The target is a KTSC domain-containing protein from Eurybiavirus: MAAKKHTFDIGTLSSAIDKISMQGSKVFINFSGNEKTYEYSWKPANRDFLSALEGFVKNPESFSLGRFYNDSLRNGDLIQVSV

The starting antibody Fv, with VH and VL each numbered sequentially: VH: QVQLVQSGAEVKKPGASVKVSCKASGYTSTSDKISWVRQAPGQGLEWMGVISNSGLTNYAQKLQGRVTMTTDTSTSTAYMELRSLRSDDTAVYYCARRLENNKYVWGQGTTVTVSS VL: DIQMTQSPSSLSASVGDRVTITCRASEDVNIFLSWYQQKPGKAPKLLIYAADKLQTGVPSRFSGSGSGTDFTLTISSLQPEDFATYYCQQFLDPPTFGQGTKLEIK

This is the structural model for those sequences.
């Protein structure tokens, strides 16, 4: 049975990111102004990462999703799988 | 094919409110966002905020509490209301929308003058 | 908010010149930077998105480069219609513009 896909419709909550989807060990991101879907690996057991993303959706004024993404790449919480 | 037509110039006194309209014609996408940007005379561009077709908004922190952005899907019109006007709110106000494949369309601008 | 600083604030150049305008972000904005052109009395026009992607319909003499904090807009052979003010804009969150670079044609 394939893992369920969870989609976060970011809409206007981020100026850099239009959509994030998560399925199993993968994260898919669509960036503002770009039709391409980018694919990343993440560890599903990473509670801090998941909690931060869920917290953003509930209270987007608490932090920047674009900065969170940038930091996650830098610290290895997200690893780009496709170019 | 898509055009954004804004309401006409306005002259206001300090403390008043202004509501600028931005009407889209032509093709309309359900995922479109409409951004508002202003430009004071002789100054650079300032992002004010954005609204989605579903009514979700995100405002510049400087303008929180003074700005309201809305849409009317039946008329394909977006609105930006700025309250408690001050003389430094004098500017040209633009709406802009991203379309397909890197196309961006801007309204013609609405001059708002705030003077006593 | 992320501060965007452009250099120079203004310049004069001749038709055919190669022109370079720079933009520096106060913090790492990755590639989330756009360049706009604005002519007097007109709305801004998007030239470059995501640091180096040329907008459809923009002449190929325009190019962008950079990532992180340092970005460059280049016009390889200046034309009379390139007289304008140029703005960078970061859109990591929240969007902010540089102060502008006014380009005058000699």
């Amino acid at each position: 049975m394939a893992a369920k896909k969870h989609t976060f419709d970011i809409g206007t909550l981020s100026s850099a990111i239009d959509k994030i989807s998560m399925q199993g060990s993968k994260v898919f991101i669509n960036f503002s102004g770009n039709e391409k879907t980018y694919e990343y690996s993440w560890k599903p057991a990473n509670r801090d990462f998941l909690s931060a993303l869920e917290g953003f959706v509930k209270n987007p004024e608490s932090f920047s999703l674009g900065r969170f993404y940038n930091d996650s790449l830098r610290n290895g919480d997200l690893i780009q799988v496709s170019v | 094919q898509v055009q954004l037509v804004q309401s006409g110039a306005e002259v206001k006194k300090p403390g008043a409110s202004v509501k600028v309209s931005c009407k889209a014609s032509g093709y309309t996408s359900t995922s479109d966002k409409i951004s508002w940007v202003r430009q004071a005379p002789g100054q650079g561009l300032e992002w004010m905020g954005v609204i989605s077709n579903s009514g979700l908004t995100n405002y510049a922190q400087k303008l929180q509490g003074r700005v309201t952005m809305t849409t009317d899907t039946s008329t394909s019109t977006a609105y930006m209301e700025l309250r408690s006007l001050r003389s430094d709110d004098t500017a040209v106000y633009y709406c802009a929308r991203r379309l397909e494949n890197n196309k961006y369309v801007w309204g013609q601008g609405t001059t708002v003058t705030v003077s006593s | 908010d992320i501060q965007m600083t452009q250099s120079p604030s203004s310049l004069s150049a001749s038709v055919g010149d190669r022109v370079t305008i720079t933009c520096r972000a106060s913090e790492d904005v990755n590639i989330f930077l756009s360049w706009y052109q604005q002519k007097p009395g007109k709305a801004p026009k998007l030239l470059i998105y995501a640091a180096d992607k040329l907008q459809t319909g923009v002449p190929s003499r325009f190019s962008g480069s950079g990532s992180g904090t340092d970005f460059t807009l280049t016009i390889s052979s200046l034309q009379p219609e390139d007289f304008a003010t140029y703005y960078c804009q970061q859109f990591l969150d929240p969007p902010t513009f540089g102060q502008g670079t006014k380009l005058e044609i000699k």

All structures and binding outcomes here are computational estimates, and none has been measured.

## Candidate 1

VH Leu56 hydrogen-bonds through its backbone to target Thr12, while VL Asp93 hydrogen-bonds to target Ser14, Ser15 and Ser64. What do VH L56F and VL D93G do to the starting design?

They are predicted to destabilize the complex, and no reliable pose emerges. Glycine has no side chain to offer the serines, a plausible cost, though the phenylalanine may contribute.

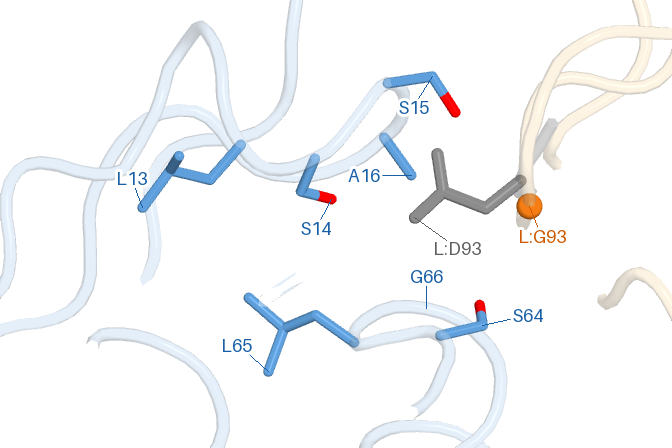
VL D93G near target Ser14, Ser15 and Ser64, with the old side chain gray, the new residue orange and the target blue. In every panel, a dashed line is a polar contact in that particular model; only those that persist from model to model count as bonds in the text.

## Candidate 2

VL Asn30 and the backbone of VL Asp28 hydrogen-bond to target Asn70, and VL Leu92 rests against target Gly66 and Arg67. How does this helical patch receive VL D28Y, N30H and L92T?

The modelled interface deteriorates. The new contacts are uncertain, but the rings may fit poorly around Asn70, and threonine may cover less of the helix than leucine.

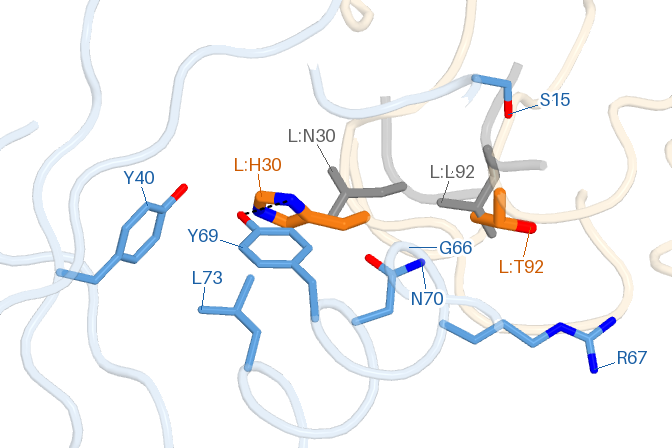
VL L92T and N30H beside target Gly66, Arg67 and Asn70.

## Candidate 3

VH Tyr104 only grazes target Gly33. What if VH Y104S joins VL N30L and L92K, which replace the same partners of target Asn70, Gly66 and Arg67?

This combination is predicted to destabilize the complex and yields no dependable pose. Leucine cannot form asparagine's side-chain hydrogen bond, and lysine brings positive charge toward Arg67; either could matter.

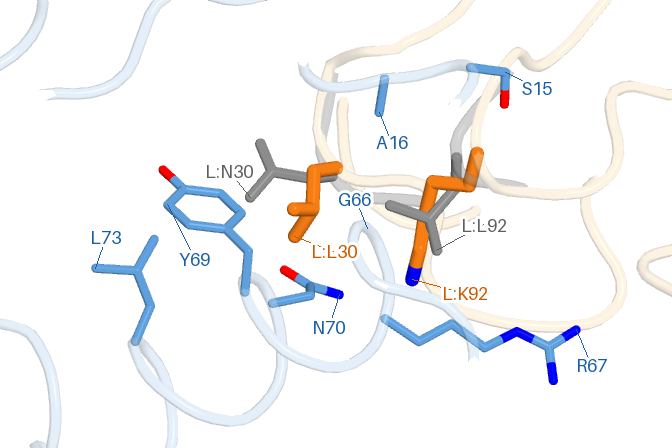
VL L92K and N30L, overlaid on the earlier pose, near target Gly66, Arg67 and Asn70.

## Candidate 4

VH Val50 and Leu56 both meet target Thr12, while VH Arg98 forms a salt bridge with target Asp18 and lies against target Gly33. How do VH V50Y, L56F and R98Q fare?

The modelled interface deteriorates, leaving the binder's placement unclear. Neutral glutamine cannot keep the salt bridge, and the aromatic rings may crowd the Thr12 loop.

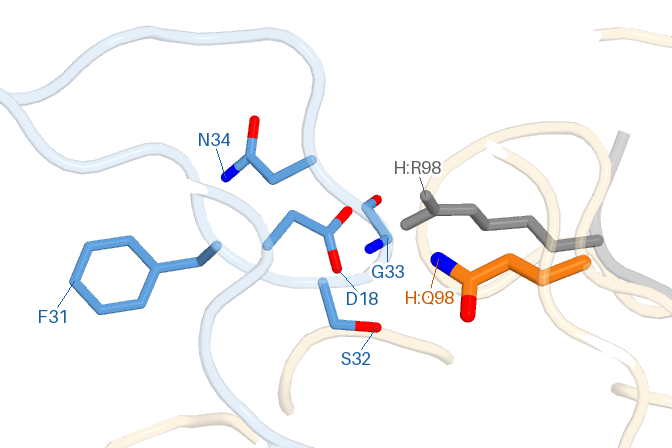
VH R98Q, overlaid on the earlier pose, near target Asp18 and Gly33.

## Candidate 5

VH Glu100 has no lasting target contact. VL Phe91 presses against target Ser15 and Ala16 and hydrogen-bonds to both through its backbone. What follows from VH E100D with VL F91W?

The pair is predicted to stabilize the complex, making this the running best. Trp91 keeps the backbone bonds and packs against target Ala16 and Ser32, so its larger ring may span these loops better. Asp100 sits near the like-charged target Glu35, and VL Asp93 loses its hold on target Ser14 and the Ser15 backbone. Tryptophan seems the likelier contributor, but neither substitution is tested alone.

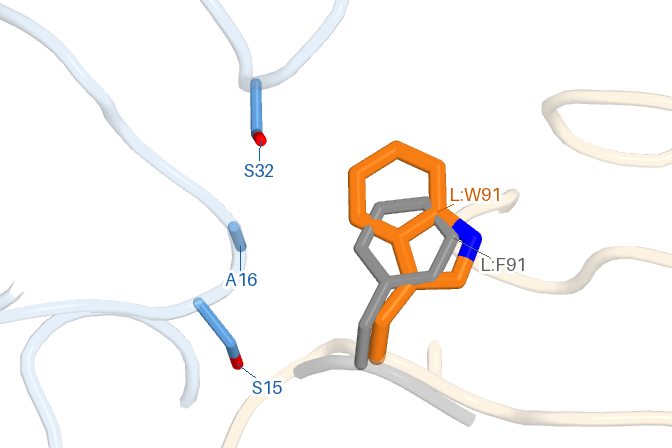
VL F91W among target Ser15, Ala16 and Ser32.

## Candidate 6

VL Phe32 nestles against target Phe31 and Tyr69. VL Leu92 covers target Gly66 and Arg67, its backbone bonding to target Ser15. What happens with VL F32D and L92F?

The modelled interface deteriorates sharply, with no trustworthy pose. A small, charged aspartate probably suits the aromatic patch poorly, and phenylalanine may be too bulky at position 92.

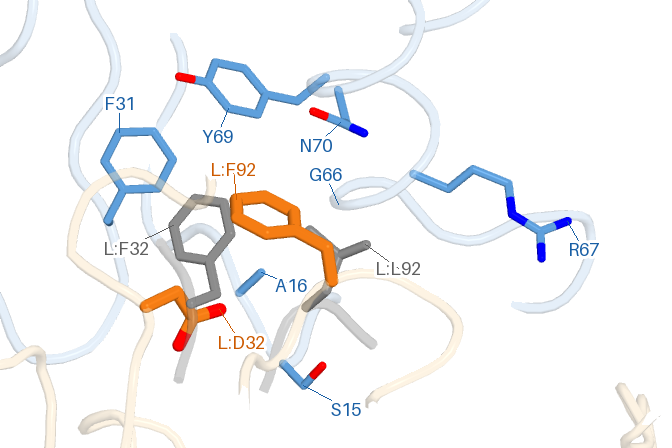
VL L92F and F32D with target Phe31, Gly66, Arg67 and Tyr69.

## Candidate 7

VH Thr57 brushes target Thr12, and VH Arg98 still engages target Asp18 and Gly33. Where do VH T57L and R98A lead?

They are predicted to destabilize the complex greatly. No clear pose is available, but alanine has neither arginine's charge nor its reach, which may explain part of the loss.

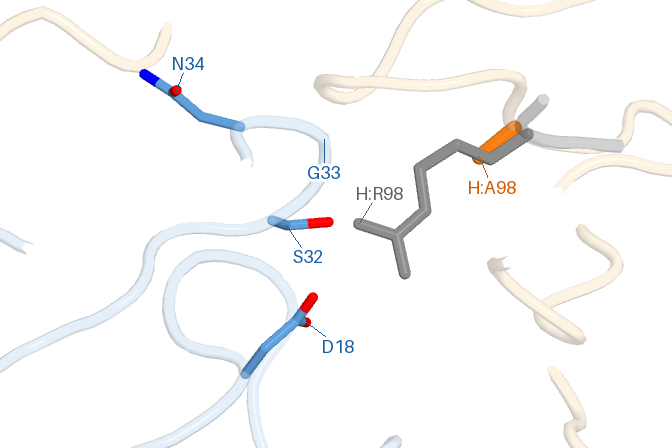
VH R98A, overlaid on the earlier pose, near target Asp18 and Gly33.

## Candidate 8

In the running best, VH Leu56 touches target Thr12 and Leu13 and makes a backbone hydrogen bond to Thr12. What does VH L56S do alone?

The modelled interface is essentially unchanged, and the substitution is not kept. Ser56 and the backbone of VH Thr57 hydrogen-bond to Thr12, while VL Asp93 regains target Ser14. These gains may simply offset the lost leucine packing.

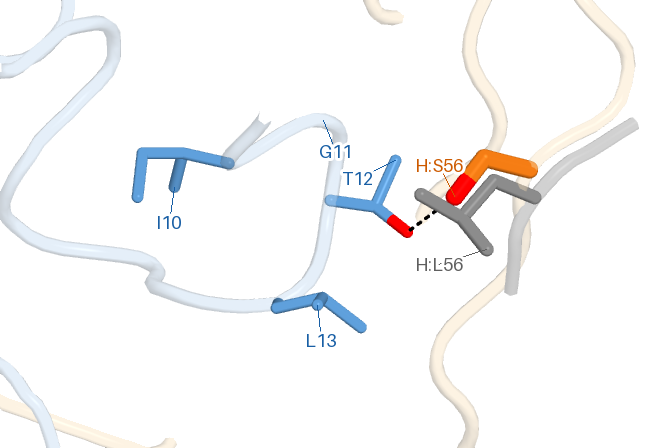
VH L56S beside target Thr12 and Leu13.

## Candidate 9

VL Pro94 makes only glancing contact with target Ser15. How does the complex respond to VL P94G?

The modelled interface improves, and Gly94 enters the running best. Glycine itself hardly reaches Ser15, but neighbouring VL Asp93 gains packing and a salt bridge with target Arg67. VL Asn30 also settles against target Asn70, while VH Lys33 loses its packing against target Gly11. Removing proline's rigid ring may let the loop position Asp93 more favorably.

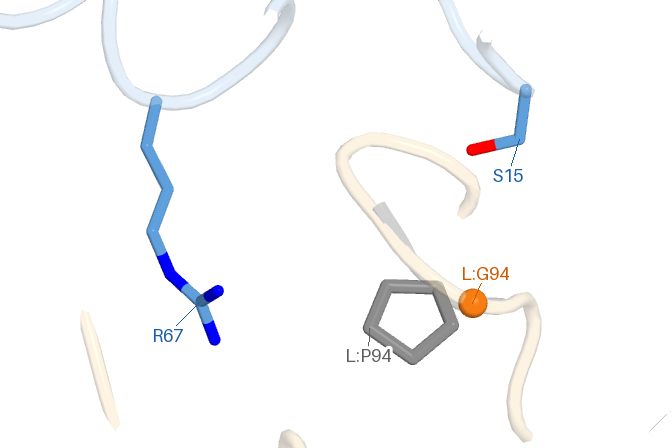
VL P94G near target Ser15 and Arg67.

## Candidate 10

VL Asp28 now forms a salt bridge with target Arg74 besides its backbone bond to target Asn70. What is the effect of VL D28S?

It is predicted to destabilize the complex. Serine hydrogen-bonds to Asn70 but loses the salt bridge, suggesting that negative charge matters here.

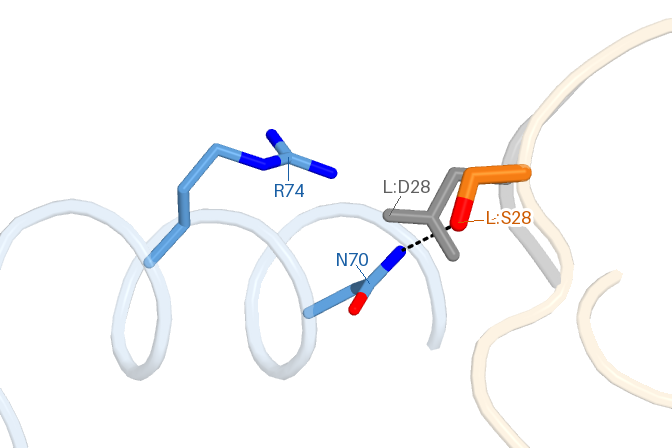
VL D28S with target Asn70 and Arg74.

## Candidate 11

VH Leu56 leans on target Thr12, and VL Leu92 still contacts target Ser15, Gly66 and Arg67. What comes of VH L56Y with VL L92K?

The modelled interface deteriorates severely, and no convincing pose remains. Repulsion between lysine and Arg67 is again possible, as is crowding by the tyrosine.

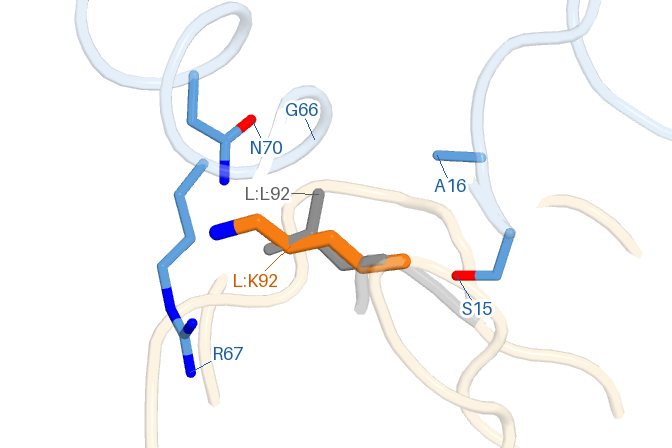
VL L92K, overlaid on the earlier pose, near target Ser15, Gly66 and Arg67.

## Candidate 12

VH Lys33 forms a salt bridge with target Asp18, bonds to the target Gly11 backbone and touches target Thr12. The VH Thr57 backbone bonds to Thr12, and VL Val29 skims target Asn70. How do VH K33Y and T57S fare with VL V29T?

Together they are predicted to destabilize the complex. Tyr33 keeps the Gly11 bond and packs against Gly11 and Thr12, Ser57 loses steady contact, and Thr29 stays peripheral. New contacts from VH CDR3 to target Ser32, Gly33 and Glu35 apparently fail to make up for the lost Asp18 bridge and Thr12 bond.

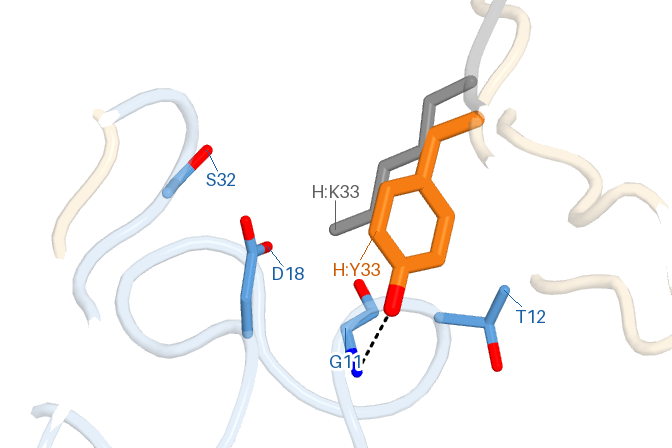
VH K33Y among target Gly11, Thr12 and Asp18.

## Candidate 13

VH Leu56 rests on target Thr12, VH Arg98 on target Gly33, and VL Phe32 on target Phe31 and Tyr69. What do VH L56Q, VH R98T and VL F32I bring?

The modelled interface deteriorates greatly. Gln56 adds hydrogen bonds to Thr12 and Thr98 retains Gly33, but Ile32 reaches only Phe31, and VL Asp93 loses a backbone bond to target Ser15. Losing the aromatic contact with Tyr69, or arginine's charge, may outweigh the added bonds.

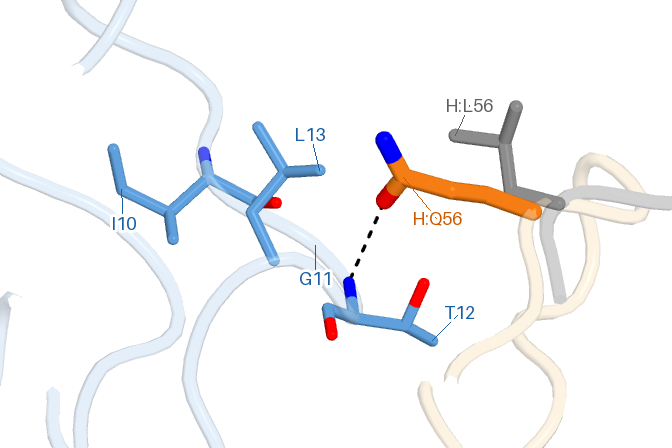
VH L56Q beside target Thr12 and Leu13.

## Candidate 14

VH Asn58 sits against target Thr12 and hydrogen-bonds to its backbone, while VL Asn30 touches and bonds to target Asn70. What if VH N58D and VL N30R make both charged?

The pair is predicted to destabilize the complex severely, leaving the pose unresolved. Aspartate lacks asparagine's hydrogen-bond donor, and arginine may be too long for the space beside Asn70.

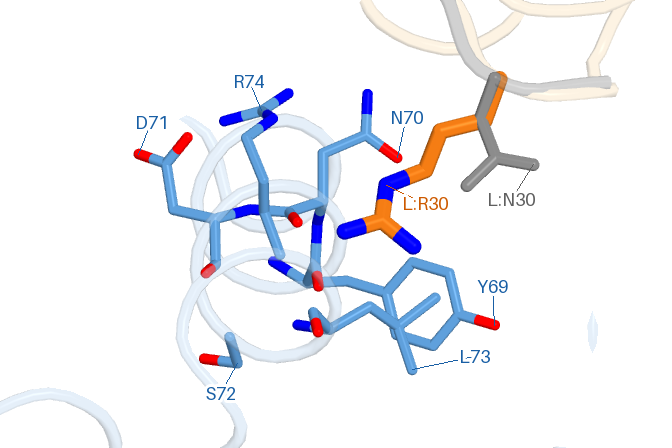
VL N30R, overlaid on the earlier pose, near target Asn70, Leu73 and Arg74.

## Candidate 15

VH Leu56 touches target Thr12, whereas VH Tyr104 and VL Ile31 have no persistent target contacts. What results from VH L56S, VH Y104H and VL I31N?

The modelled interface improves, and all three join the running best. Ser56 hydrogen-bonds to Thr12, and VH Lys33 packs against target Gly11 again. Since L56S alone is neutral in an earlier background, His104 or Asn31 may contribute, but neither steadily touches the target, so the contacts do not fully explain the gain.

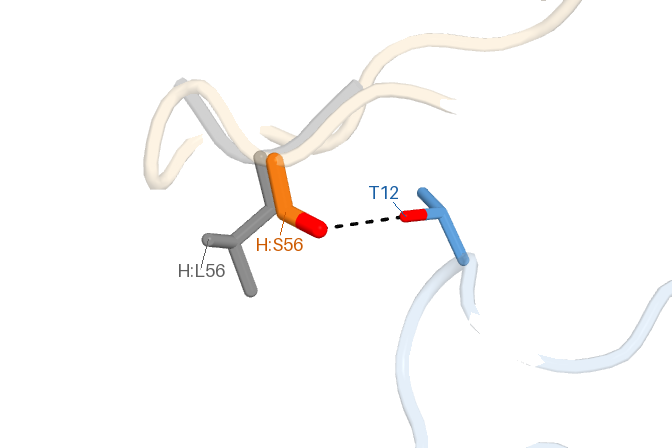
VH L56S beside target Thr12.

## Candidate 16

VH Ile34 has no regular partner on the target. What does swapping it for its isomer, VH I34L, do?

The modelled interface holds about level, and isoleucine stays. Leucine also makes no steady contact, and VH Lys33 loses its packing against target Gly11, apparently at little cost.

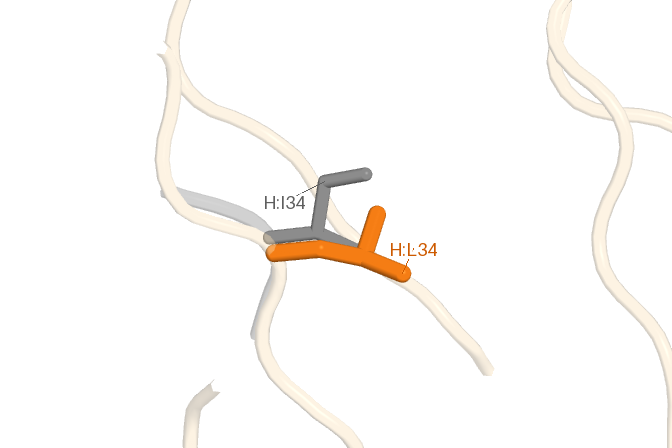
VH I34L, with no target residue close enough to draw.

## Candidate 17

The VH Thr57 backbone bonds to target Thr12, VH Asp100 lies near the like-charged target Glu35, and VL Asp28 holds target Asn70 and Arg74. How do VH T57Y, VH D100R and VL D28L balance out?

They are predicted to destabilize the complex. Tyr57 keeps the backbone bond, but Arg100 merely brushes Glu35. Leu28 gives up both the hydrogen bond and the salt bridge, and VL Leu92 slips off target Arg67. Given the result for VL D28S, losing Asp28 is a likely cause.

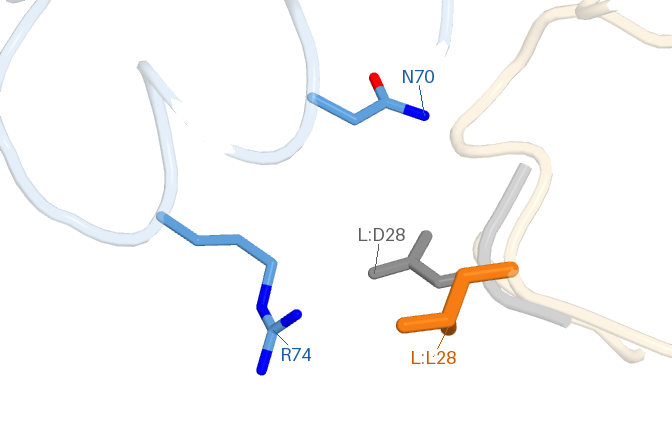
VL D28L with target Asn70 and Arg74.

## Candidate 18

VH Ser56 bonds to target Thr12, VL Asp28 to target Asn70 and Arg74, and VL Leu92 meets target Ser15, Gly66 and Arg67. What happens with VH S56T, VL D28N and VL L92F?

The modelled interface deteriorates steeply, without a credible pose. Asparagine removes the charge facing Arg74, and phenylalanine may crowd the helix, though the individual effects cannot be separated.

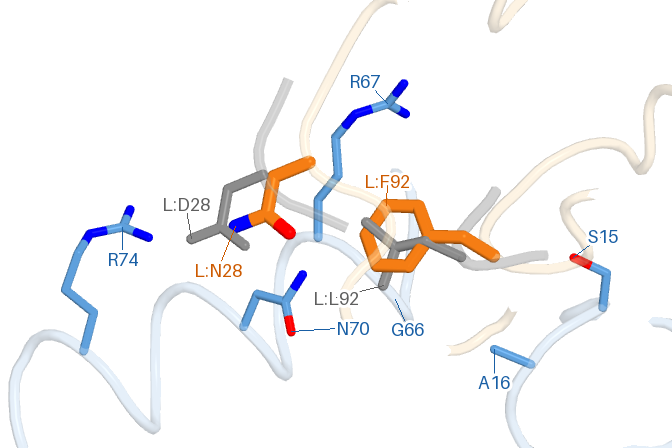
VL L92F and D28N near target Gly66, Arg67, Asn70 and Arg74.

## What the predictions favor

The best design overall is candidate 15: VH: QVQLVQSGAEVKKPGASVKVSCKASGYTSTSDKISWVRQAPGQGLEWMGVISNSGSTNYAQKLQGRVTMTTDTSTSTAYMELRSLRSDDTAVYYCARRLDNNKHVWGQGTTVTVSS VL: DIQMTQSPSSLSASVGDRVTITCRASEDVNNFLSWYQQKPGKAPKLLIYAADKLQTGVPSRFSGSGSGTDFTLTISSLQPEDFATYYCQQWLDGPTFGQGTKLEIK

It carries VH L56S, E100D and Y104H with VL I31N, F91W and P94G. Together these are predicted to stabilize the complex greatly relative to the start, and the interface is modelled with confidence.

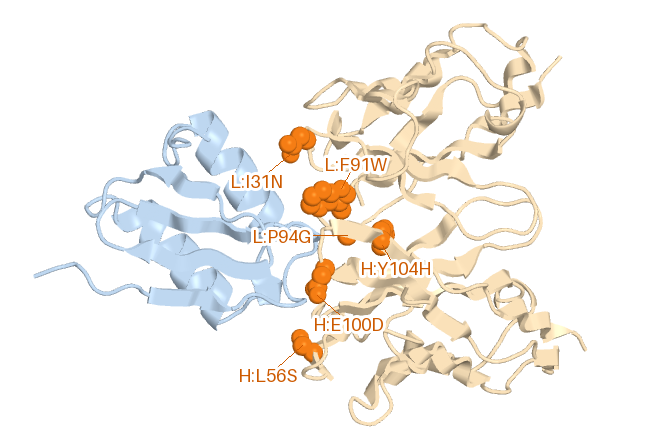
The whole final complex, with the target pale blue, the binder pale orange and side chains that differ from the start as orange spheres.

Along the target's helix, the predictions favor acidic partners for the arginines: VL Asp28 for Arg74, the best-isolated preference, and VL Glu27 and Asp93 for Arg67. They also favor a small amide at VL 30 for target Asn70, an aromatic ring at VL 32 for target Phe31 and Tyr69, and leucine at VL 92. Beside target Ser15 and Ala16, the preferred loop has tryptophan at VL 91 and flexible glycine at VL 94.

Around target Gly11, Thr12 and Asp18, the models favor positive VH Lys33 and compact hydrogen-bonding residues at VH 56 to 58, with VH Arg98 against target Gly33.

The predictions argue against neutralizing VL Asp28. More tentatively, because these substitutions come only in groups, they also argue against replacing VL Asn30, Phe32 or Leu92, removing the positive charge at VH 33 or 98, and putting an aromatic ring at VH 56.